Supplementary Note: Mutations in an antibody Fv modelled against a Bacillales acylphosphatase

The target was an acylphosphatase from Bacillales, and the sequence used may be one domain of it.

Target sequence: MVRYHILVTGKVQGVGFRRFTQKQAVNLKIVGWVRNKLDGTVEIEAEGKPQNMNDFITLLWQGPLRAVVDQVQSQPIRGLKGYRRFVIKRNG

Starting antibody Fv (H:, heavy chain; L:, light chain; residues numbered sequentially along each chain): VH: QVQLVQSGAEVKKPGSSVKVSCKASGYTINEYIHNWVRQAPGQGLEWMGRIKLFNDRTDYNGKFKGRVTITADKSTSTAYMELSSLRSEDTAVYYCARFDPVRPPLDYWGQGTLVTVSS VL: DIVMTQTPLSLPVTPGEPASISCRSSKSLLISGGNSSLYWYLQKPGQSPQLLIYQSSLRFSGVPDRFSGSGSGTDFTLKISRVEAEDVGVYYCAQMKRYQFTFGGGTKVEIK

Nothing here was measured in a laboratory: the structures are models, and each effect was called from how a structure prediction model scored the interface.

The first mutant carried L:p.Arg98Leu, in CDR-L3, and was expected to bind about as well as the baseline, which was kept. L:Arg98 had packed on target Asp70, formed a salt bridge with it and made a backbone hydrogen bond to target Gln71. L:Leu98 had no charge to offer Asp70 and made only marginal contact with target Gln71 and Gln73. A new hydrogen bond from H:Arg50 to Gln71 may have offset part of this loss.

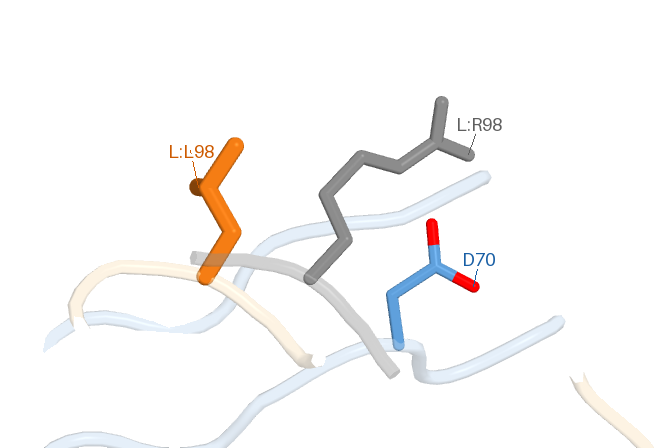
Close-up of L:p.Arg98Leu with target Asp70; the old side chain is gray, the new one orange and the target residue blue. Dashes in these pictures mark polar contacts in a single prediction; only those that persist from model to model count as bonds in the text.

The mutant H:p.Phe54Tyr/H:p.Pro101Ser/L:p.Ser32Gln ranked far lower than the baseline by the model, and none of its mutations was kept. In the baseline, H:Phe54 (CDR-H2) packed on target Trp61 and Gln62, H:Pro101 (CDR-H3) packed on Trp61 and made a backbone hydrogen bond to it, and L:Ser32 (CDR-L1) packed on target Leu7. The mutant was not placed with confidence, so its own contacts cannot be read. Two of the three mutations put more polar side chains beside Trp61, which may have weakened a largely nonpolar contact, but the three effects cannot be separated.

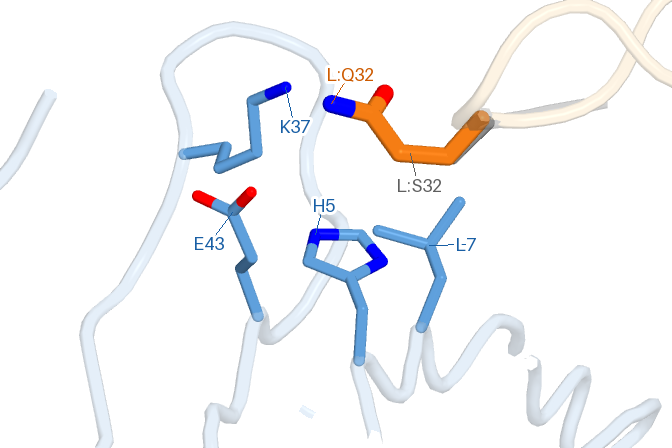
Close-up of L:p.Ser32Gln, laid onto the earlier design's pose, with target His5, Leu7, Lys37 and Glu43.

L:p.Met96Asn, a single mutation in CDR-L3, outperformed the baseline in silico and was carried forward. L:Met96 had made only slight contact with target Gln71, whereas L:Asn96 formed hydrogen bonds to it through both its backbone and its side chain. A polar amide probably suits the polar Gln71 better than a thioether does. L:Asn35 also came to pack on target Gln75.

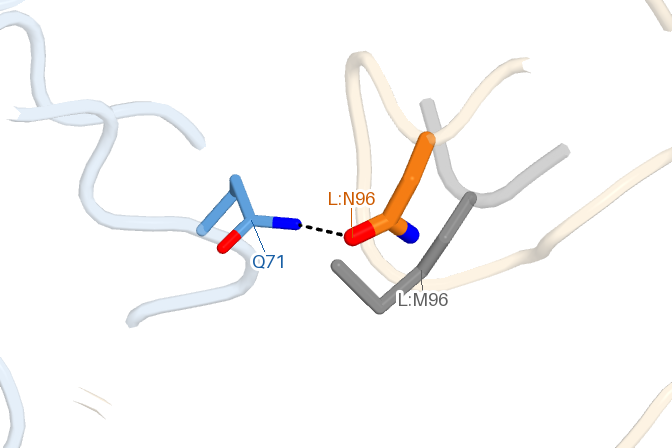
Close-up of L:p.Met96Asn with target Gln71.

With L:p.Ser32Arg, in CDR-L1, the mutant was less likely to bind, by the model, and the baseline stayed as it was. L:Ser32 had made a backbone hydrogen bond to target His5. L:Arg32 packed on His5 and target Glu43 and gained a salt bridge with Glu43, but its positive charge also lay close to target Arg35 and Lys37. That repulsion probably cost more than the salt bridge returned. A hydrogen bond from L:Asn35 to target Gln75 was lost as well.

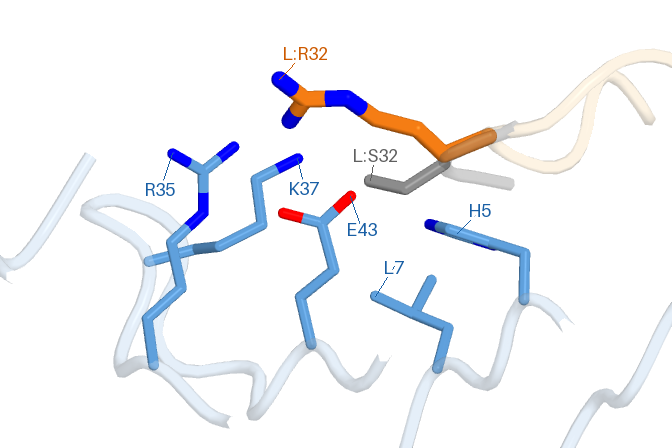
Close-up of L:p.Ser32Arg with target His5, Leu7, Arg35, Lys37 and Glu43.

The mutant H:p.Val102Phe/L:p.Tyr39Leu/L:p.Tyr99Thr was expected to bind far worse than the baseline and was dropped. H:Val102 (CDR-H3) had packed on target Asn54 and Ile57, and L:Tyr99 (CDR-L3) on target Asp70, while L:Tyr39 (CDR-L1) had no steady contact with the target. No reliable placement was obtained for the mutant. Threonine lacks the broad ring that tyrosine laid against Asp70, which may have contributed, though the model did not test the mutations apart.

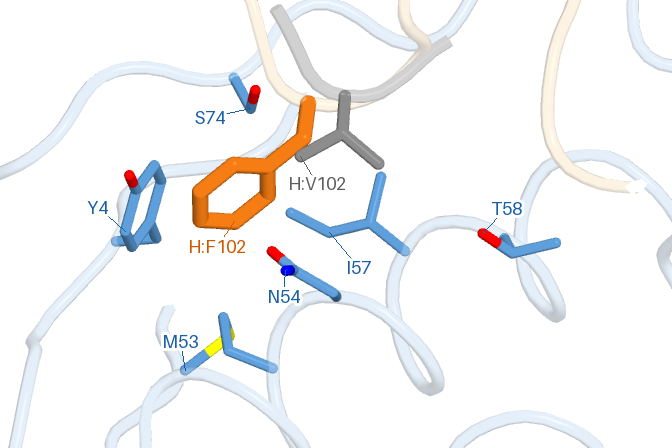
Close-up of H:p.Val102Phe with target Tyr4, Met53, Asn54, Ile57, Thr58 and Ser74.

H:p.Phe54Ser/L:p.Tyr99Arg underperformed the baseline by a wide margin in silico, and neither mutation was kept. H:Phe54 had packed on target Trp61 and Gln62, and L:Tyr99 on target Asp70. The model again gave no dependable pose. Serine is too small and polar to replace the aromatic contact with Trp61, a likely part of the loss. Arginine carries the charge opposite to that of Asp70, yet any benefit from this did not rescue the pair.

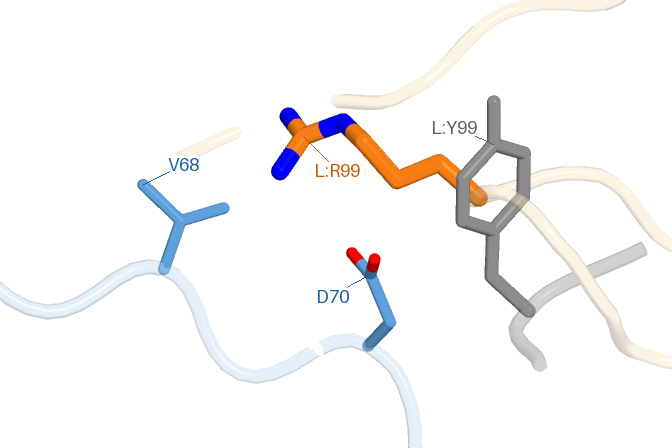
Close-up of L:p.Tyr99Arg with target Val68 and Asp70.

The mutant H:p.Ile33Ala/H:p.Phe54Ser/L:p.Asn35Met also ranked far below the baseline by the model, which was retained. H:Ile33 (CDR-H1) and H:Phe54 had both packed on target Trp61, and L:Asn35 (CDR-L1) had packed on and hydrogen bonded to target Gln75. The mutant's placement was too uncertain to show what replaced these contacts. Alanine and serine together removed much nonpolar surface facing Trp61, and methionine could not replace the amide's hydrogen bond; any of these may have mattered.

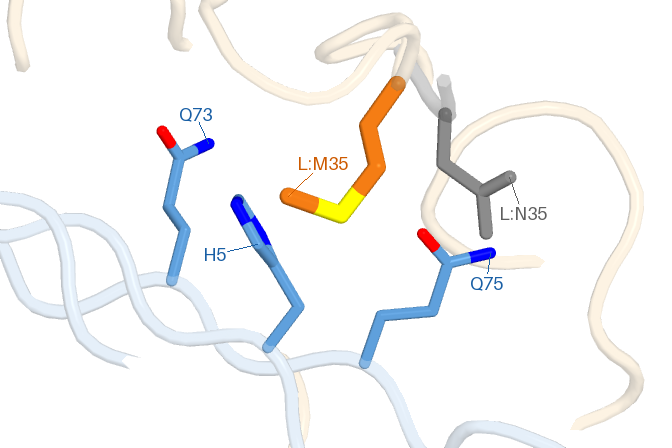
Close-up of L:p.Asn35Met with target His5, Gln73 and Gln75.

H:p.Pro101Leu/H:p.Pro104Asn, both in CDR-H3, was far more likely to bind than the baseline, by the model, and both mutations were carried forward. H:Leu101 kept the backbone hydrogen bond to target Trp61 and the packing on it, and added packing on target Thr58. H:Pro104 had made no steady contact, whereas the side chain of H:Asn104 hydrogen bonded to the backbone of target Val72. The extra nonpolar surface and the new polar contact both plausibly helped, but their shares are unknown.

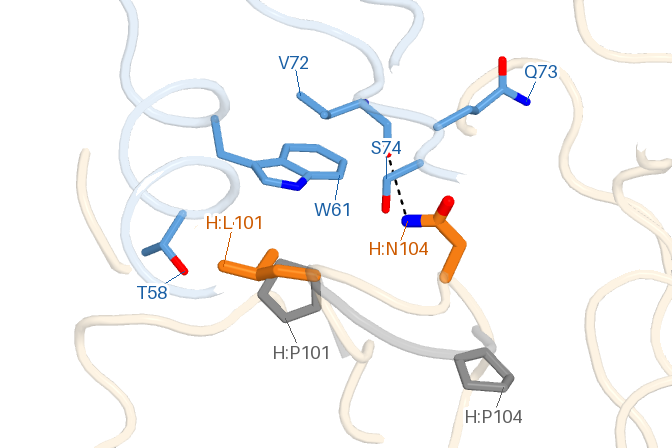
Close-up of H:p.Pro101Leu and H:p.Pro104Asn with target Thr58, Trp61, Val72, Gln73 and Ser74.

In CDR-H2, H:p.Arg50Tyr/H:p.Phe54Glu was predicted to hurt binding severely, and the baseline was unchanged. The side chain of H:Arg50 had hydrogen bonded to the backbone of target Asp70; H:Tyr50 only grazed that residue. H:Glu54 still packed on target Gln62 but no longer on Trp61, perhaps because a charged side chain is a poor partner for an indole ring. Contacts from L:Ser32 to target His5 and Leu7 also disappeared.

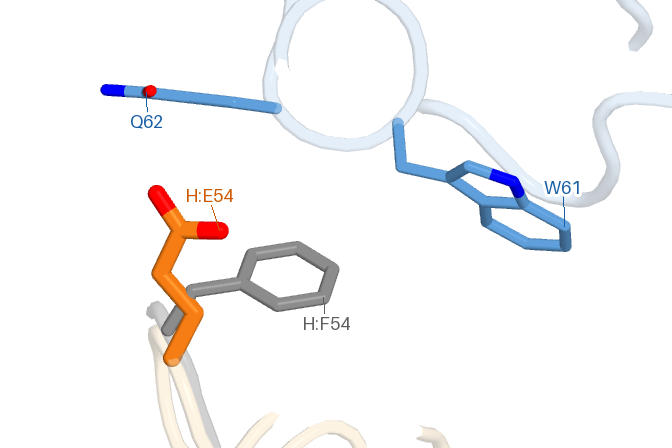
Close-up of H:p.Phe54Glu with target Trp61 and Gln62.

The light-chain mutant L:p.Gly33Ser/L:p.Tyr99His ranked lower than the baseline and was not adopted. L:Ser33, in CDR-L1, gained packing on target His5 and a hydrogen bond to target Gln75. L:His99, by contrast, made only marginal contact with target Asp70 and Gln71, where L:Tyr99 had packed on Asp70. The smaller ring may explain part of the predicted loss, but contacts from L:Ser32 to target Leu7 and Glu43 vanished too, and the two mutations were not separated.

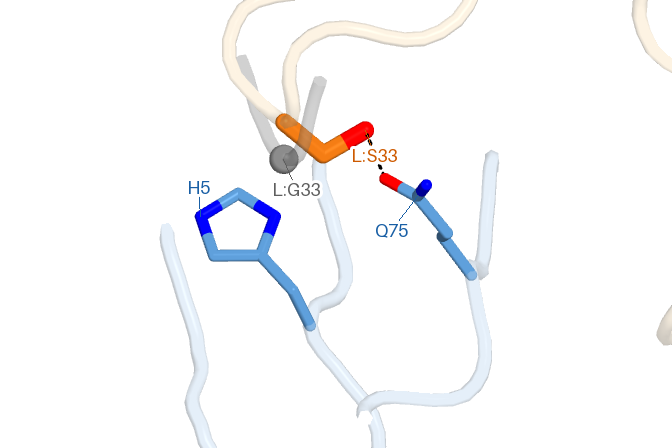
Close-up of L:p.Gly33Ser with target His5 and Gln75.

H:p.Val102Thr/L:p.Ser32Phe/L:p.Gly33Tyr was predicted to bind about as well as the baseline, which was kept. H:Thr102 retained packing on target Tyr4 and the backbone hydrogen bond to target Ser74 but lost the packing on Asn54 and Ile57. L:Phe32 gave up hydrogen bonds to target His5, Lys37 and Glu43 and instead packed on His5, Ile6, Leu7 and Gln75. L:Tyr33 touched Gln75 only lightly, much as glycine had. Nonpolar contact gained at L:32 may have balanced the losses.

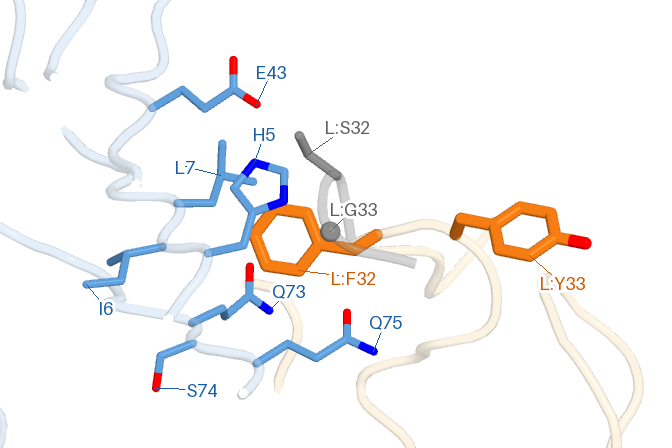
Close-up of L:p.Ser32Phe and L:p.Gly33Tyr with target His5, Ile6, Leu7, Glu43, Gln73, Ser74 and Gln75.

The mutant H:p.Phe54Trp/H:p.Pro105Tyr/L:p.Ile31Leu was expected to help binding, and all three mutations joined the baseline. H:Trp54 packed on target Trp61 and Gln62 as phenylalanine had, and L:Leu31 (CDR-L1) packed on target Gln73 and Gln75 as isoleucine had. Neither residue at H:105 (CDR-H3) touched the target steadily. The gains lay elsewhere: H:Arg50 hydrogen bonded to target Gln71, and H:Asn104 to the backbone of target Ser74. The larger aromatic surface of tryptophan may have helped, but the contacts do not single out one mutation.

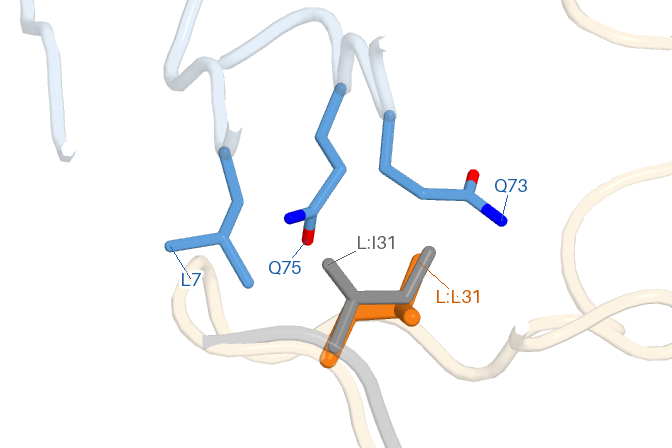
Close-up of L:p.Ile31Leu with target Leu7, Gln73 and Gln75.

H:p.Arg50Lys/H:p.Asn104Val/L:p.Leu58Gly underperformed the baseline in silico, and the baseline stood. H:Lys50 lost the hydrogen bonds to target Asp70 and Gln71. H:Val104 still packed on target Gln73 but, having no polar side chain, could not hydrogen bond to the backbone of target Val72 and Ser74. L:Gly58 (CDR-L2) no longer packed on target Pro76. Each loss is a plausible contributor, and none was isolated.

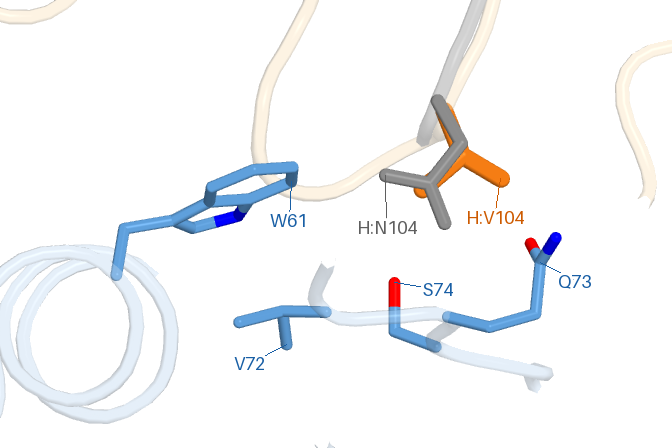
Close-up of H:p.Asn104Val with target Trp61, Val72, Gln73 and Ser74.

L:p.Gly33Ala, tested alone, made no clear difference to predicted binding, and glycine was retained. L:Ala33 kept the backbone hydrogen bond to target Gln75 and added packing on Gln75 and His5. Elsewhere, H:Arg50 lost its hydrogen bond to target Gln71. The added methyl group was apparently tolerated without a net benefit.

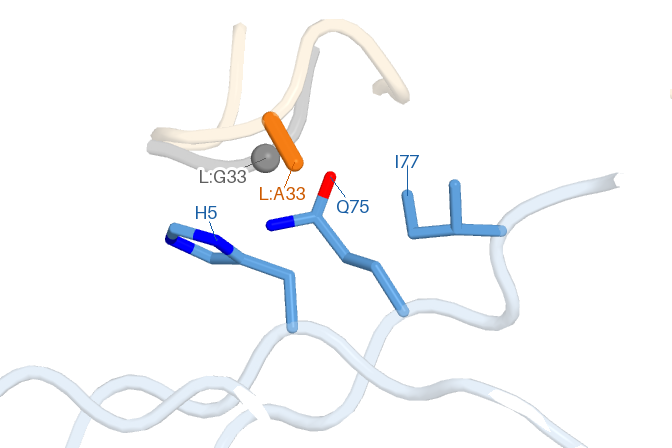
Close-up of L:p.Gly33Ala with target His5, Gln75 and Ile77.

By the model, H:p.Lys52Arg/H:p.Asn104Lys was far less likely to bind than the baseline, and neither mutation was kept. H:Arg52 (CDR-H2) preserved the side-chain hydrogen bond to the backbone of target Val69. H:Lys104 still packed on target Gln73 but lost the hydrogen bonds to the backbone of Val72 and Ser74. The exchange of a neutral amide for a long, charged side chain at H:104 is the likelier source of the loss, although the pair was not split.

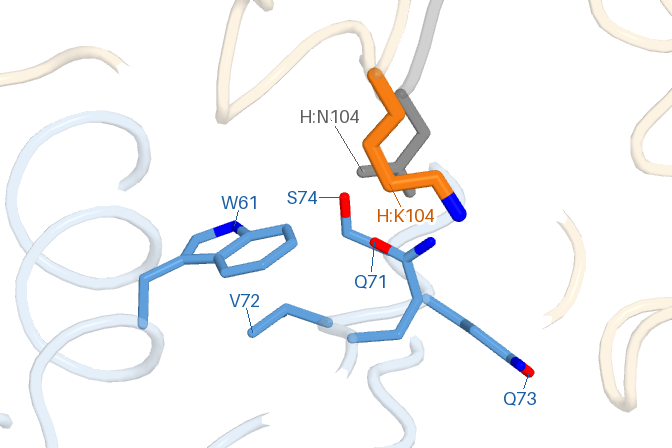
Close-up of H:p.Asn104Lys with target Trp61, Gln71, Val72, Gln73 and Ser74.

The mutant H:p.Trp54Tyr/H:p.Leu101Ile/L:p.Gly33Asp ranked far lower than the baseline, which again stayed unchanged. H:Tyr54 and H:Ile101 kept all the listed contacts of the residues they replaced. L:Asp33 exchanged the backbone hydrogen bond to target Gln75 for packing on and a hydrogen bond to target His5, and H:Arg50 lost its hydrogen bond to Gln71. These changes do not fully explain so large a predicted drop.

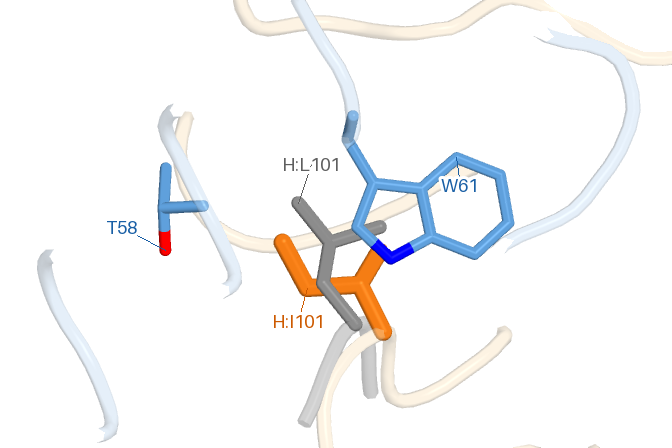
Close-up of H:p.Leu101Ile with target Thr58 and Trp61.

The best design was therefore the baseline carrying H:p.Phe54Trp/H:p.Pro101Leu/H:p.Pro104Asn/H:p.Pro105Tyr/L:p.Ile31Leu/L:p.Met96Asn. It ranked far higher than the starting antibody in silico.

Final antibody Fv: VH: QVQLVQSGAEVKKPGSSVKVSCKASGYTINEYIHNWVRQAPGQGLEWMGRIKLWNDRTDYNGKFKGRVTITADKSTSTAYMELSSLRSEDTAVYYCARFDLVRNYLDYWGQGTLVTVSS VL: DIVMTQTPLSLPVTPGEPASISCRSSKSLLLSGGNSSLYWYLQKPGQSPQLLIYQSSLRFSGVPDRFSGSGSGTDFTLKISRVEAEDVGVYYCAQNKRYQFTFGGGTKVEIK

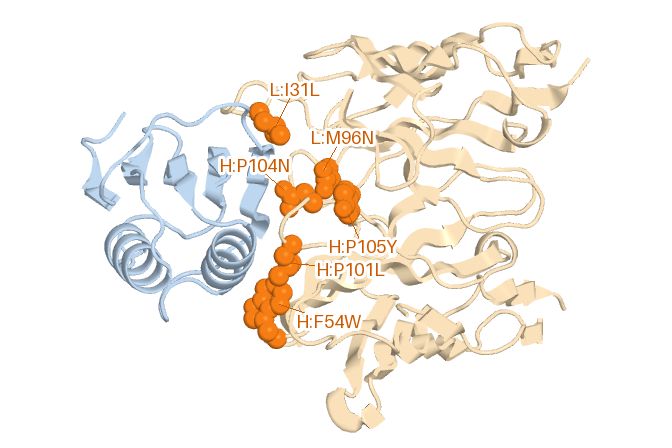
The whole final complex, with the target pale blue, the binder pale orange and the side chains that differ from the start shown as orange spheres.

Taken together, the predictions favored a nonpolar heavy-chain surface against target Trp61, built from H:Ile33, H:54, H:Phe99 and H:101. Phenylalanine or tryptophan served at H:54; every mutant with tyrosine, serine or glutamate there fell far behind, though always alongside other mutations. Leucine at H:101 belonged to the largest single gain, while serine and isoleucine appeared only in mutants that fell far behind.

Beside this patch, the target's exposed backbone from Val69 to Ser74 favored side chains that can hydrogen bond. H:Arg50 and H:Asn104 filled this role, and their tested replacements all came in lower-ranked combinations. H:Lys52 also contributed, and arginine preserved its contact. On the light chain, asparagine at L:96 was the clearest lesson, since it helped when tested alone.

At L:99, tyrosine packing on target Asp70 was the safest choice, with the caution that its replacements were never tested singly. Near target His5 and Gln75, L:33 tolerated alanine, and L:32 was best kept free of positive charge because target Arg35 and Lys37 lie close by. The salt bridge from L:Arg98 to Asp70 appeared dispensable in the starting design. In short, the model favored aromatic and aliphatic bulk at Trp61, neutral or well-matched polar groups along the Val69–Ser74 backbone, and no polar or charged replacements in the Trp61 patch.